Biochemist: The target is an OmpA-like domain-containing protein from Flavobacteriaceae: MIQVTQGDDLAKVFKIENIYFDFDKSNIRYDASVQLAKILEVMQEYPKMKIDVRSHTDSRGSDSYNMALSDRRVKSTIKWLIANGVSADRLTGRGYGESQLTNHCSNGVDCSKEEHQANRRSEFIIVSME

The starting binder is a nanobody: QVQLQESGGGLVQAGGSLRLSCAASGTISSVSITGWYRQAPGKERELVASILRSGIADYADSVKGRFTISRDNAKNTVYLQMNSLKPEDTAVYYCAVRQLVRGGRLVLEEYWGQGTQVTVSS

This is the structural model for those sequences.
């Protein structure tokens, strides 16, 4: 048993798979919607829960481009949750572009597709449970 | 407390089918994910398919179109229909439930079955 608290990433706690976007896209694909449905069920059962949605890119592309792309991806994710019944006041978030890489794959480093994919991720951080 | 019992494994020829069952005893939370996982010798355990209480299903790419997960809420049972089986599907298959429950605090609970062997011969 693991206690679930503020600051936890709901996707990691519930082992929800990462949501993915097509290259240079921000629309919610069907496979992403399956993962988001798991987030939605949690938020529906715990109606006072608030989350911060975060999106990250890999390092390929400019910082400003990746910041804008990740921000659009967060907005699309939040819009999907609102469309499925989550009150907007329970959702915050922003894009992080390539500012929080999980590995060594910064600009100019020769990395595999898999290493870059590890940086393309979304997070669902629990802000409040009250 | 939740206890899980897998059944339906066995030996089957390539191209054949098997249906696995995962019967749960105890109370399954309204927020739960039931999954089938598999582990081949020398490999890490991997998710095969999962299903929400609502019936929304998710599949690993390697089994899409061949495997179908389903549930019967009245029987507290989740099924994995495995069609067009390949030798690479050979593994021990485990049922697991991950659920959120609230007593005084929100708690994640995880339960595993003992596993059932699936062997696909060429």
């Amino acid at each position: 048993m693991i206690q679930v608290t503020q600051g936890d990433d709901l996707a990691k706690v519930f082992k929800i798979e990462n949501i993915y976007f097509d290259f240079d896209k921000s629309n919610i694909r069907y496979d992403a919607s399956v993962q988001l449905a798991k987030i939605l069920e949690v938020m529906q059962e715990y109606p006072k829960m608030k989350i911060d949605v975060r999106s990250h890119t890999d390092s390929r592309g400019s910082d400003s481009y990746n910041m804008a792309l990740s921000d659009r991806r967060v907005k699309s994710t939040i819009k999907w949750l609102i469309a499925n019944g989550v009150s907007a006041d329970r959702l915050t978030g922003r894009g992080y572009g390539e500012s929080q890489l999980t590995n060594h794959c910064s600009n100019g480093v020769d990395c595999s597709k898999e290493e870059h994919q590890a940086n393309r991720r979304s997070e669902f951080i629990i802000v409040s449970m009250e | 407390q939740v206890q899980l019992q897998e059944s339906g494994g066995g030996l089957v020829q390539a191209g054949g089918s098997l249906r696995l069952s995962c019967a749960a005893s105890g109370t399954i939370s309204s927020v739960s994910i039931t999954g089938w996982y598999r582990q081949a010798p020398g490999k890490e355990r991997e998710l095969v398919a999962s299903i929400l209480r609502s019936g929304i299903a998710d599949y690993a790419d390697s089994v899409k179109g061949r495997f179908t997960i389903s549930r019967d809420n009245a029987k507290n049972t989740v099924y994995l229909q495995m069609n067009s089986l390949k030798p690479e599907d050979t593994a021990v298959y485990y049922c697991a439930v991950r659920q959120l429950v609230r007593g005084g605090r929100l708690v994640l609970e995880e339960y595993w079955g003992q596993g059932t062997q699936v062997t696909v011969s060429s």

How does it sit, numbering each chain sequentially rather than by an antibody scheme?

Structural biologist: The structures are predicted, and every binding outcome is computed from them, not measured. CDR1 and CDR2 lie along the target helix spanning V34 to E45. CDR3 pairs its backbone with target I2 and V4, while binder V31, I33 and L100 gather around target F14.

Biochemist: Binder L52 rests against target A37, K38 and E41. Does L52I improve binding over the starting baseline?

Structural biologist: Yes, predicted binding improves. Isoleucine keeps target A37 and E41, though not K38 in this model, and binder S54 gains a backbone hydrogen bond to E41. Branching nearer the backbone may settle CDR2 against the helix. L52I joins the baseline.

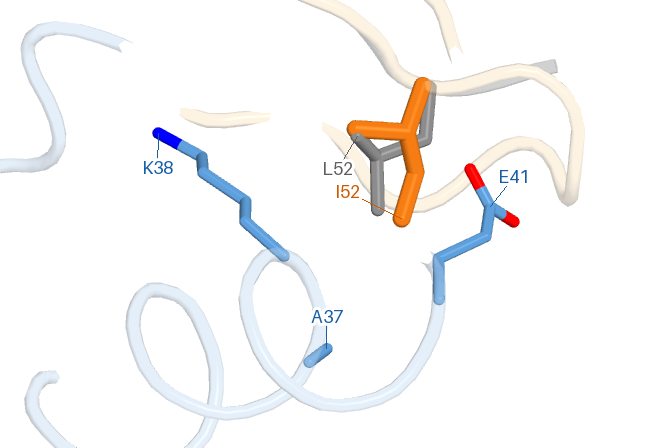
L52I beside target A37, K38 and E41, with the old side chain gray, the new one orange and target residues blue. Only one of the repeated predictions is pictured each time, with dashes for its possible hydrogen bonds; the text goes by what most predictions agree on, which may be fewer bonds.

Biochemist: Binder I56 contacts target V34. Does I56V compromise recognition?

Structural biologist: No, predicted recognition is essentially unaffected. Valine meets target V34 and A37, so a slightly smaller hydrophobic group apparently serves this patch equally well. The baseline keeps I56.

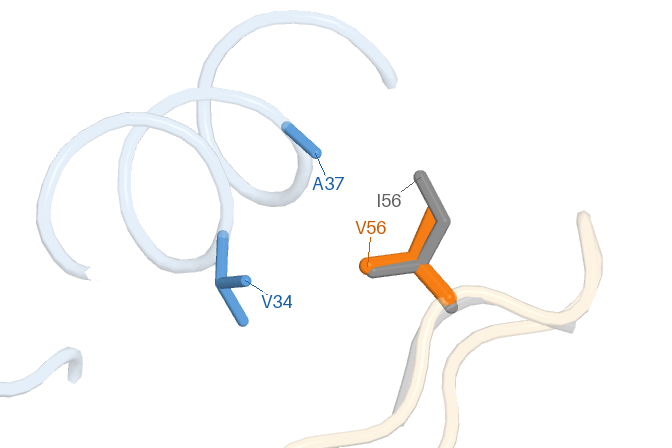
I56V beside target V34 and A37.

Biochemist: Binder S30 hydrogen-bonds to target E45, while L108 touches target V13 and F14 and pairs backbones with I2. Do S30R and L108A make a weaker binder?

Structural biologist: Not weaker; it is predicted to be stronger. R30 lies against target E45 and forms a salt bridge. A108 gives up the hydrophobic contacts but retains the backbone bond. The charge pair may outweigh the lost packing, though neither edit is tested alone. Both carry forward.

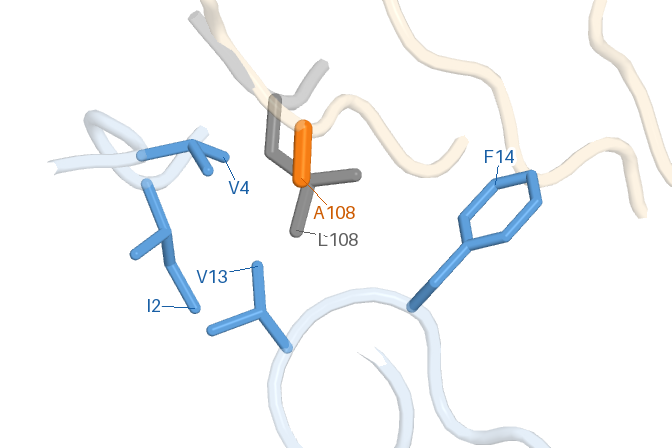
L108A beside target I2, V4, V13 and F14.

Biochemist: Binder S54 hydrogen-bonds to target E41 through backbone and side chain, and binder E110 forms a salt bridge with target K15. Do S54P and E110R reduce affinity?

Structural biologist: Yes, predicted affinity drops sharply. Neither new residue holds a consistent contact. Proline lacks both serine's hydroxyl and its backbone hydrogen, while arginine brings positive charge toward a lysine. Either could be responsible, and both are dropped.

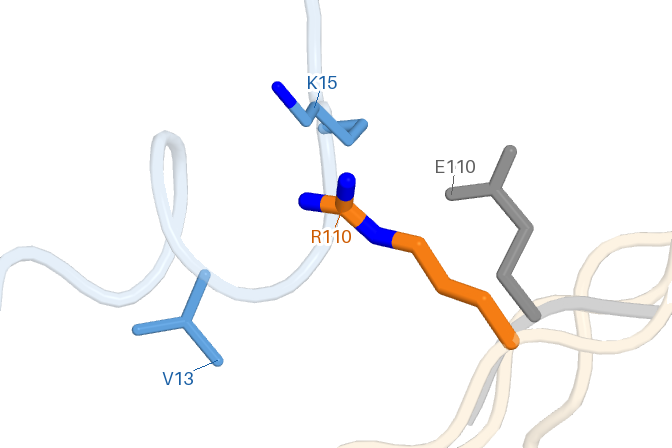
E110R beside target V13 and K15.

Biochemist: In CDR3, L100 nestles against target F14, V42 and Y46, with a backbone hydrogen bond to Y46, which binder V101 only grazes. Is L100F with V101A an improvement?

Structural biologist: No, a predicted regression. F100 additionally reaches target V4, L10 and V13 but loses the hydrogen bond, and A101 makes no lasting contact. The ring may displace the backbone, although the alanine could contribute. The baseline stands.

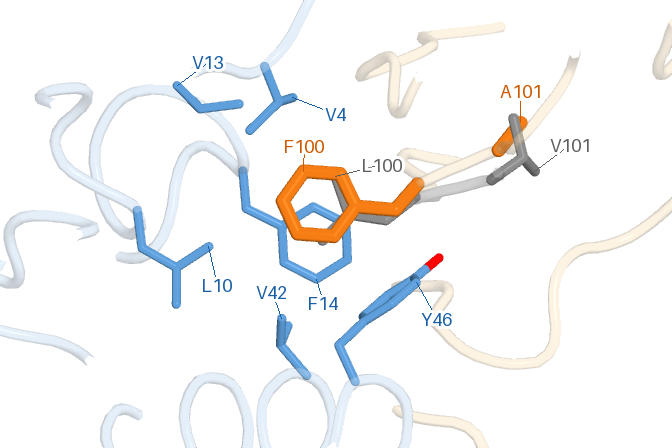
L100F and V101A amid target V4, L10, V13, F14, V42 and Y46.

Biochemist: Binder R102, like L100, leans on target Y46. Would a design with L100Y and R102S be preferred over the baseline?

Structural biologist: No, the baseline is predicted to bind far better. The design has no reliable placement, so its contacts cannot be read. Burying tyrosine's hydroxyl among hydrophobic residues might be costly, as might shortening R102. Neither edit stays.

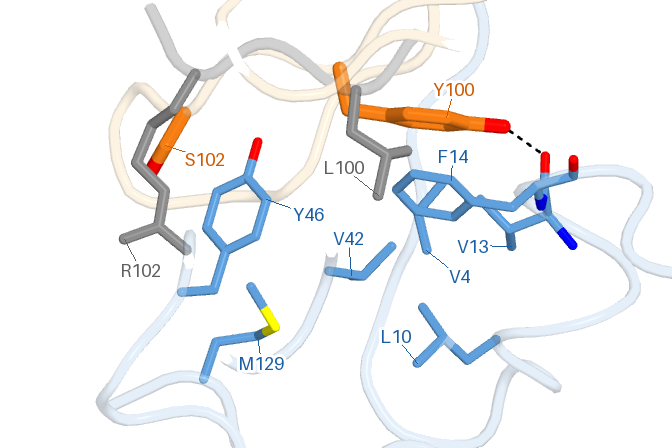
L100Y and R102S with target residues including F14, V42 and Y46.

Biochemist: Binder S32 just brushes target F14, and binder A57 does the same to target V34. Do S32H and A57L improve binding over the baseline?

Structural biologist: Yes, modelled binding improves. Both larger residues still only skim the same partners, so the contacts do not explain the gain or show which edit matters. Both enter the baseline.

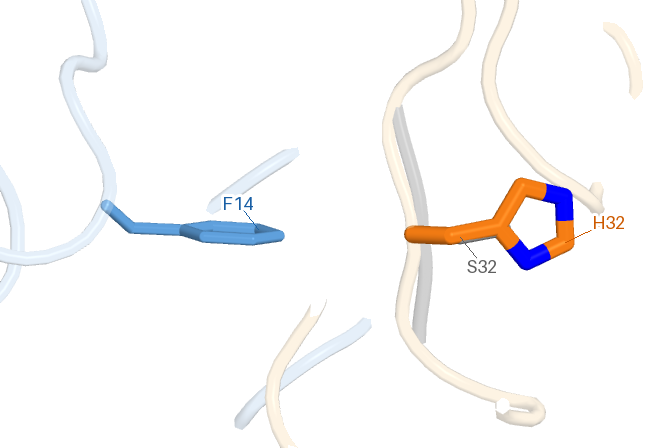
S32H beside target F14.

Biochemist: Staying with that CDR1 histidine at the edge of target F14, does H32Y compromise recognition?

Structural biologist: Yes, predicted recognition suffers. Tyrosine lightly touches target F14 and E41, and binder V31 picks up target Y46. The larger ring may shift CDR1, but the contacts offer no clear cause. H32 stays.

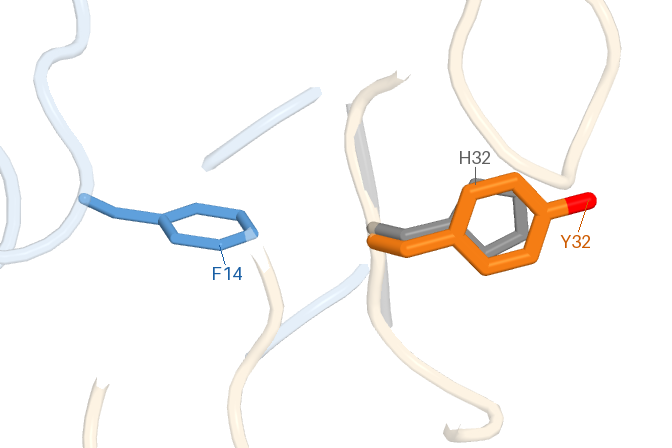
H32Y beside target F14.

Biochemist: Next door, binder I33 fits against target F14 and K38. Does I33F make this a weaker binder?

Structural biologist: Yes, a much weaker one by prediction. Phenylalanine loses target F14 and scarcely reaches K38. Binder R98 no longer sits near the like-charged target K15, but any relief is insufficient. The rigid ring probably cannot fit where isoleucine does, so I33 remains.

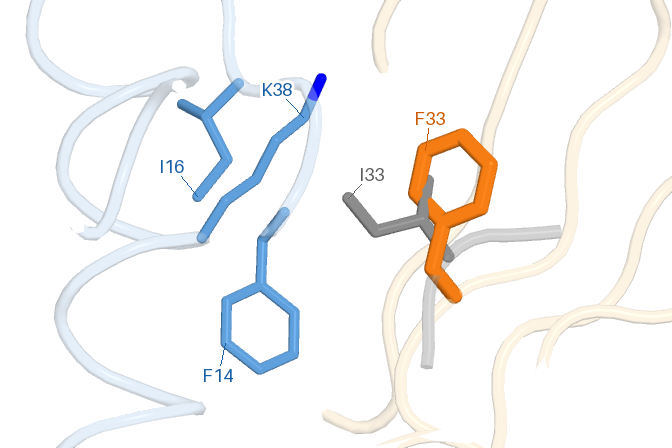
I33F beside target F14, I16 and K38.

Biochemist: In the current baseline, binder I52 contacts target A37, K38 and E41. Does I52R reduce affinity?

Structural biologist: Yes, computed affinity falls steeply. Arginine hydrogen-bonds to the backbone of target F14 and K15 and lies against F14 and the positively charged K38. Neighbouring contacts rearrange: some appear, but binder V31, I33 and I56 lose target V42, K38 and V34, respectively. Repulsion and disturbed packing probably outweigh the new bonds. I52 is retained.

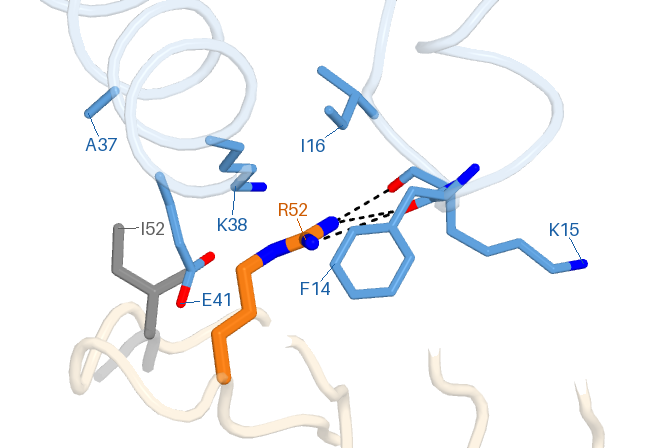
I52R amid target F14, K15, I16, A37, K38 and E41.

Biochemist: Binder R53 grazes target E41 and E45. Binder L106 pairs backbones with target V4 and sits against V4, Y46 and M129. Is R53K with L106I an improvement?

Structural biologist: No, modelled binding regresses. K53 makes a backbone hydrogen bond to target E41, and I106 keeps leucine's partners, so the contacts leave the decline unexplained. Even edits that preserve charge and hydrophobicity can cost something. Neither is kept.

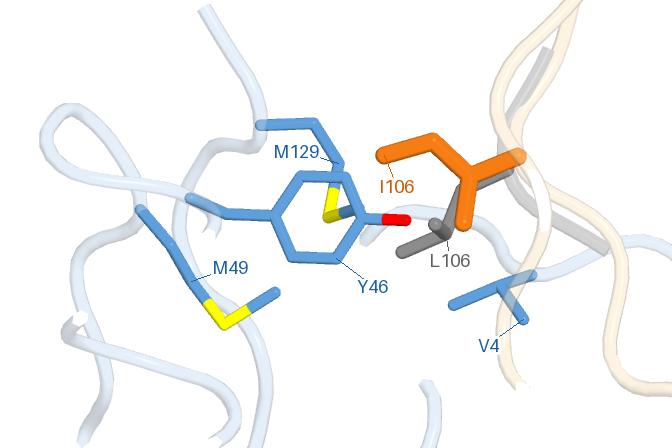
L106I beside target V4, Y46, M49 and M129.

Biochemist: Binder L57 skims target V34. Binder D58, though near the like-charged target E17, touches V34, hydrogen-bonds to Q35 and forms a salt bridge with K38. Would L57W with D58G be preferred?

Structural biologist: No, the baseline is expected to bind much better. W57 reaches target Y30, while G58 hardly touches V34. Binder L47 now meets target E17, and binder S50 hydrogen-bonds to target K38. These gains probably cannot replace aspartate's polar bonds, though tryptophan's bulk may also hurt. Both edits are discarded.

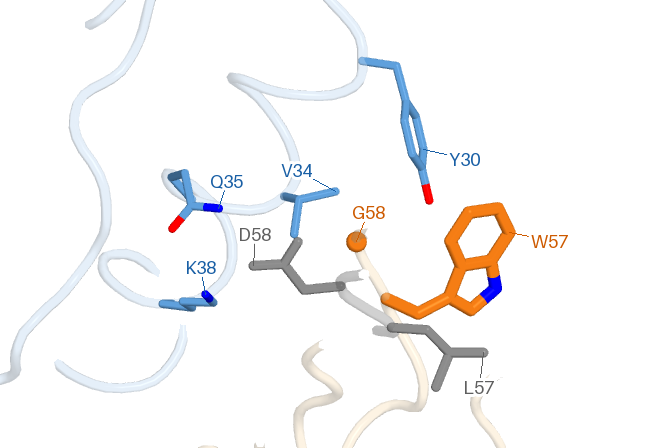
L57W and D58G beside target Y30, V34, Q35 and K38.

Biochemist: Back to binder L100, against target F14, V42 and Y46. Does L100W alone improve on the baseline?

Structural biologist: No, predicted binding declines greatly. Tryptophan keeps those partners and adds target V4, L10 and M49, but loses the backbone hydrogen bond to Y46, as phenylalanine does. That suggests a large ring pushes CDR3 out of position despite touching more. Leucine stays.

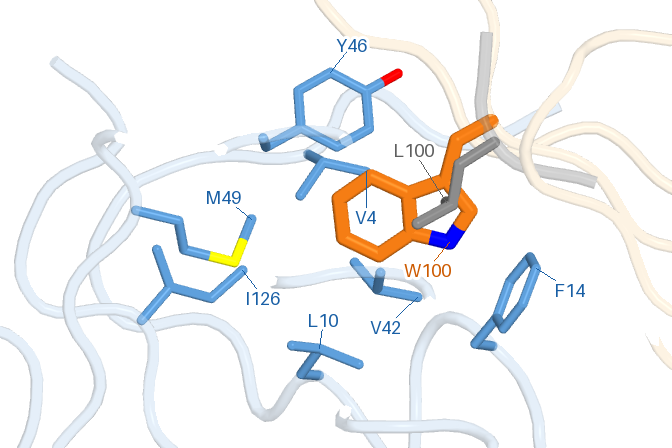
L100W amid target V4, L10, F14, V42, Y46 and M49.

Biochemist: Binder I56 now covers target V34 and A37, while binder R102 rests on target Y46 and forms a salt bridge with E130. Do I56D and R102M compromise recognition?

Structural biologist: Yes, recognition is predicted to worsen. D56 retains only target A37, and M102 keeps Y46 without the salt bridge. Placing charge on a hydrophobic patch and removing a charge pair are both plausible costs. The baseline is unchanged.

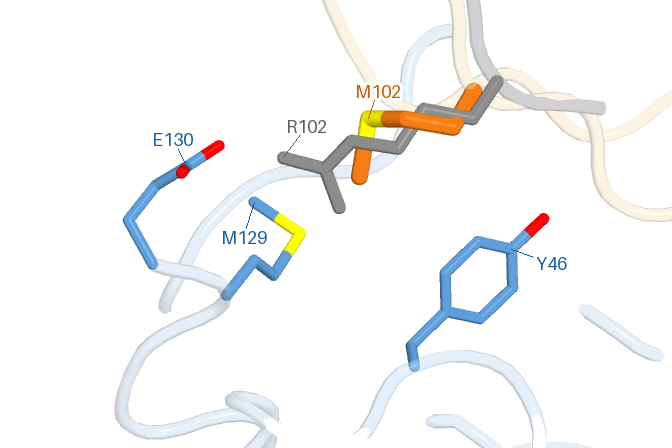
R102M beside target Y46, M129 and E130.

Biochemist: Take binder L100 in its hydrophobic pocket again, and R102 beside target Y46 and E130. Do L100Y and R102I make a weaker binder?

Structural biologist: Yes, far weaker in the prediction, with no dependable binding arrangement. Both designs containing L100Y fare this way, which casts suspicion on tyrosine, but both also remove R102. Neither edit carries forward.

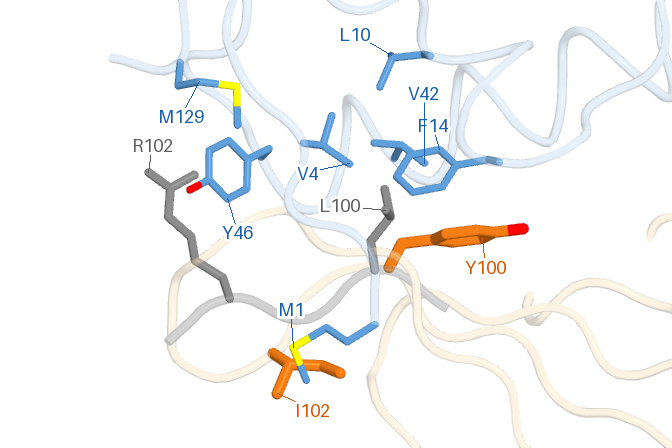
L100Y and R102I with target residues including F14, V42 and Y46.

Biochemist: Which design is best overall?

Structural biologist: The one carrying S30R, S32H, L52I, A57L and L108A. It is predicted to bind far better than the start, with a confidently modelled interface: QVQLQESGGGLVQAGGSLRLSCAASGTISRVHITGWYRQAPGKERELVASIIRSGILDYADSVKGRFTISRDNAKNTVYLQMNSLKPEDTAVYYCAVRQLVRGGRLVAEEYWGQGTQVTVSS

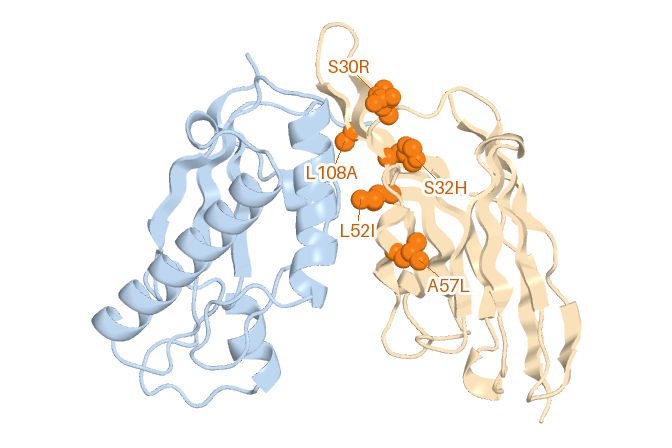
The whole final complex, with the target pale blue, the binder pale orange and side chains changed from the start as orange spheres.

Biochemist: What does this target want from a binder?

Structural biologist: The predictions favor aliphatic side chains at binder I33, I52 and L100, against target F14 and the neighbouring helix, with isoleucine or valine at binder position 56. Around that core, they favor complementary polar groups: binder R30, S54, D58, R102 and E110 facing target E45, E41, K38, E130 and K15, respectively, although that evidence comes from paired edits. Binder L106 and A108 hold the target's N-terminal stretch through backbone bonds, and histidine is favored over tyrosine at binder position 32.

They disfavor aromatic rings at binder positions 33 and 100, arginine at 52, and designs that strip away the surrounding polar bonds. Extra contacts seem to be worth little when they displace ones that already fit.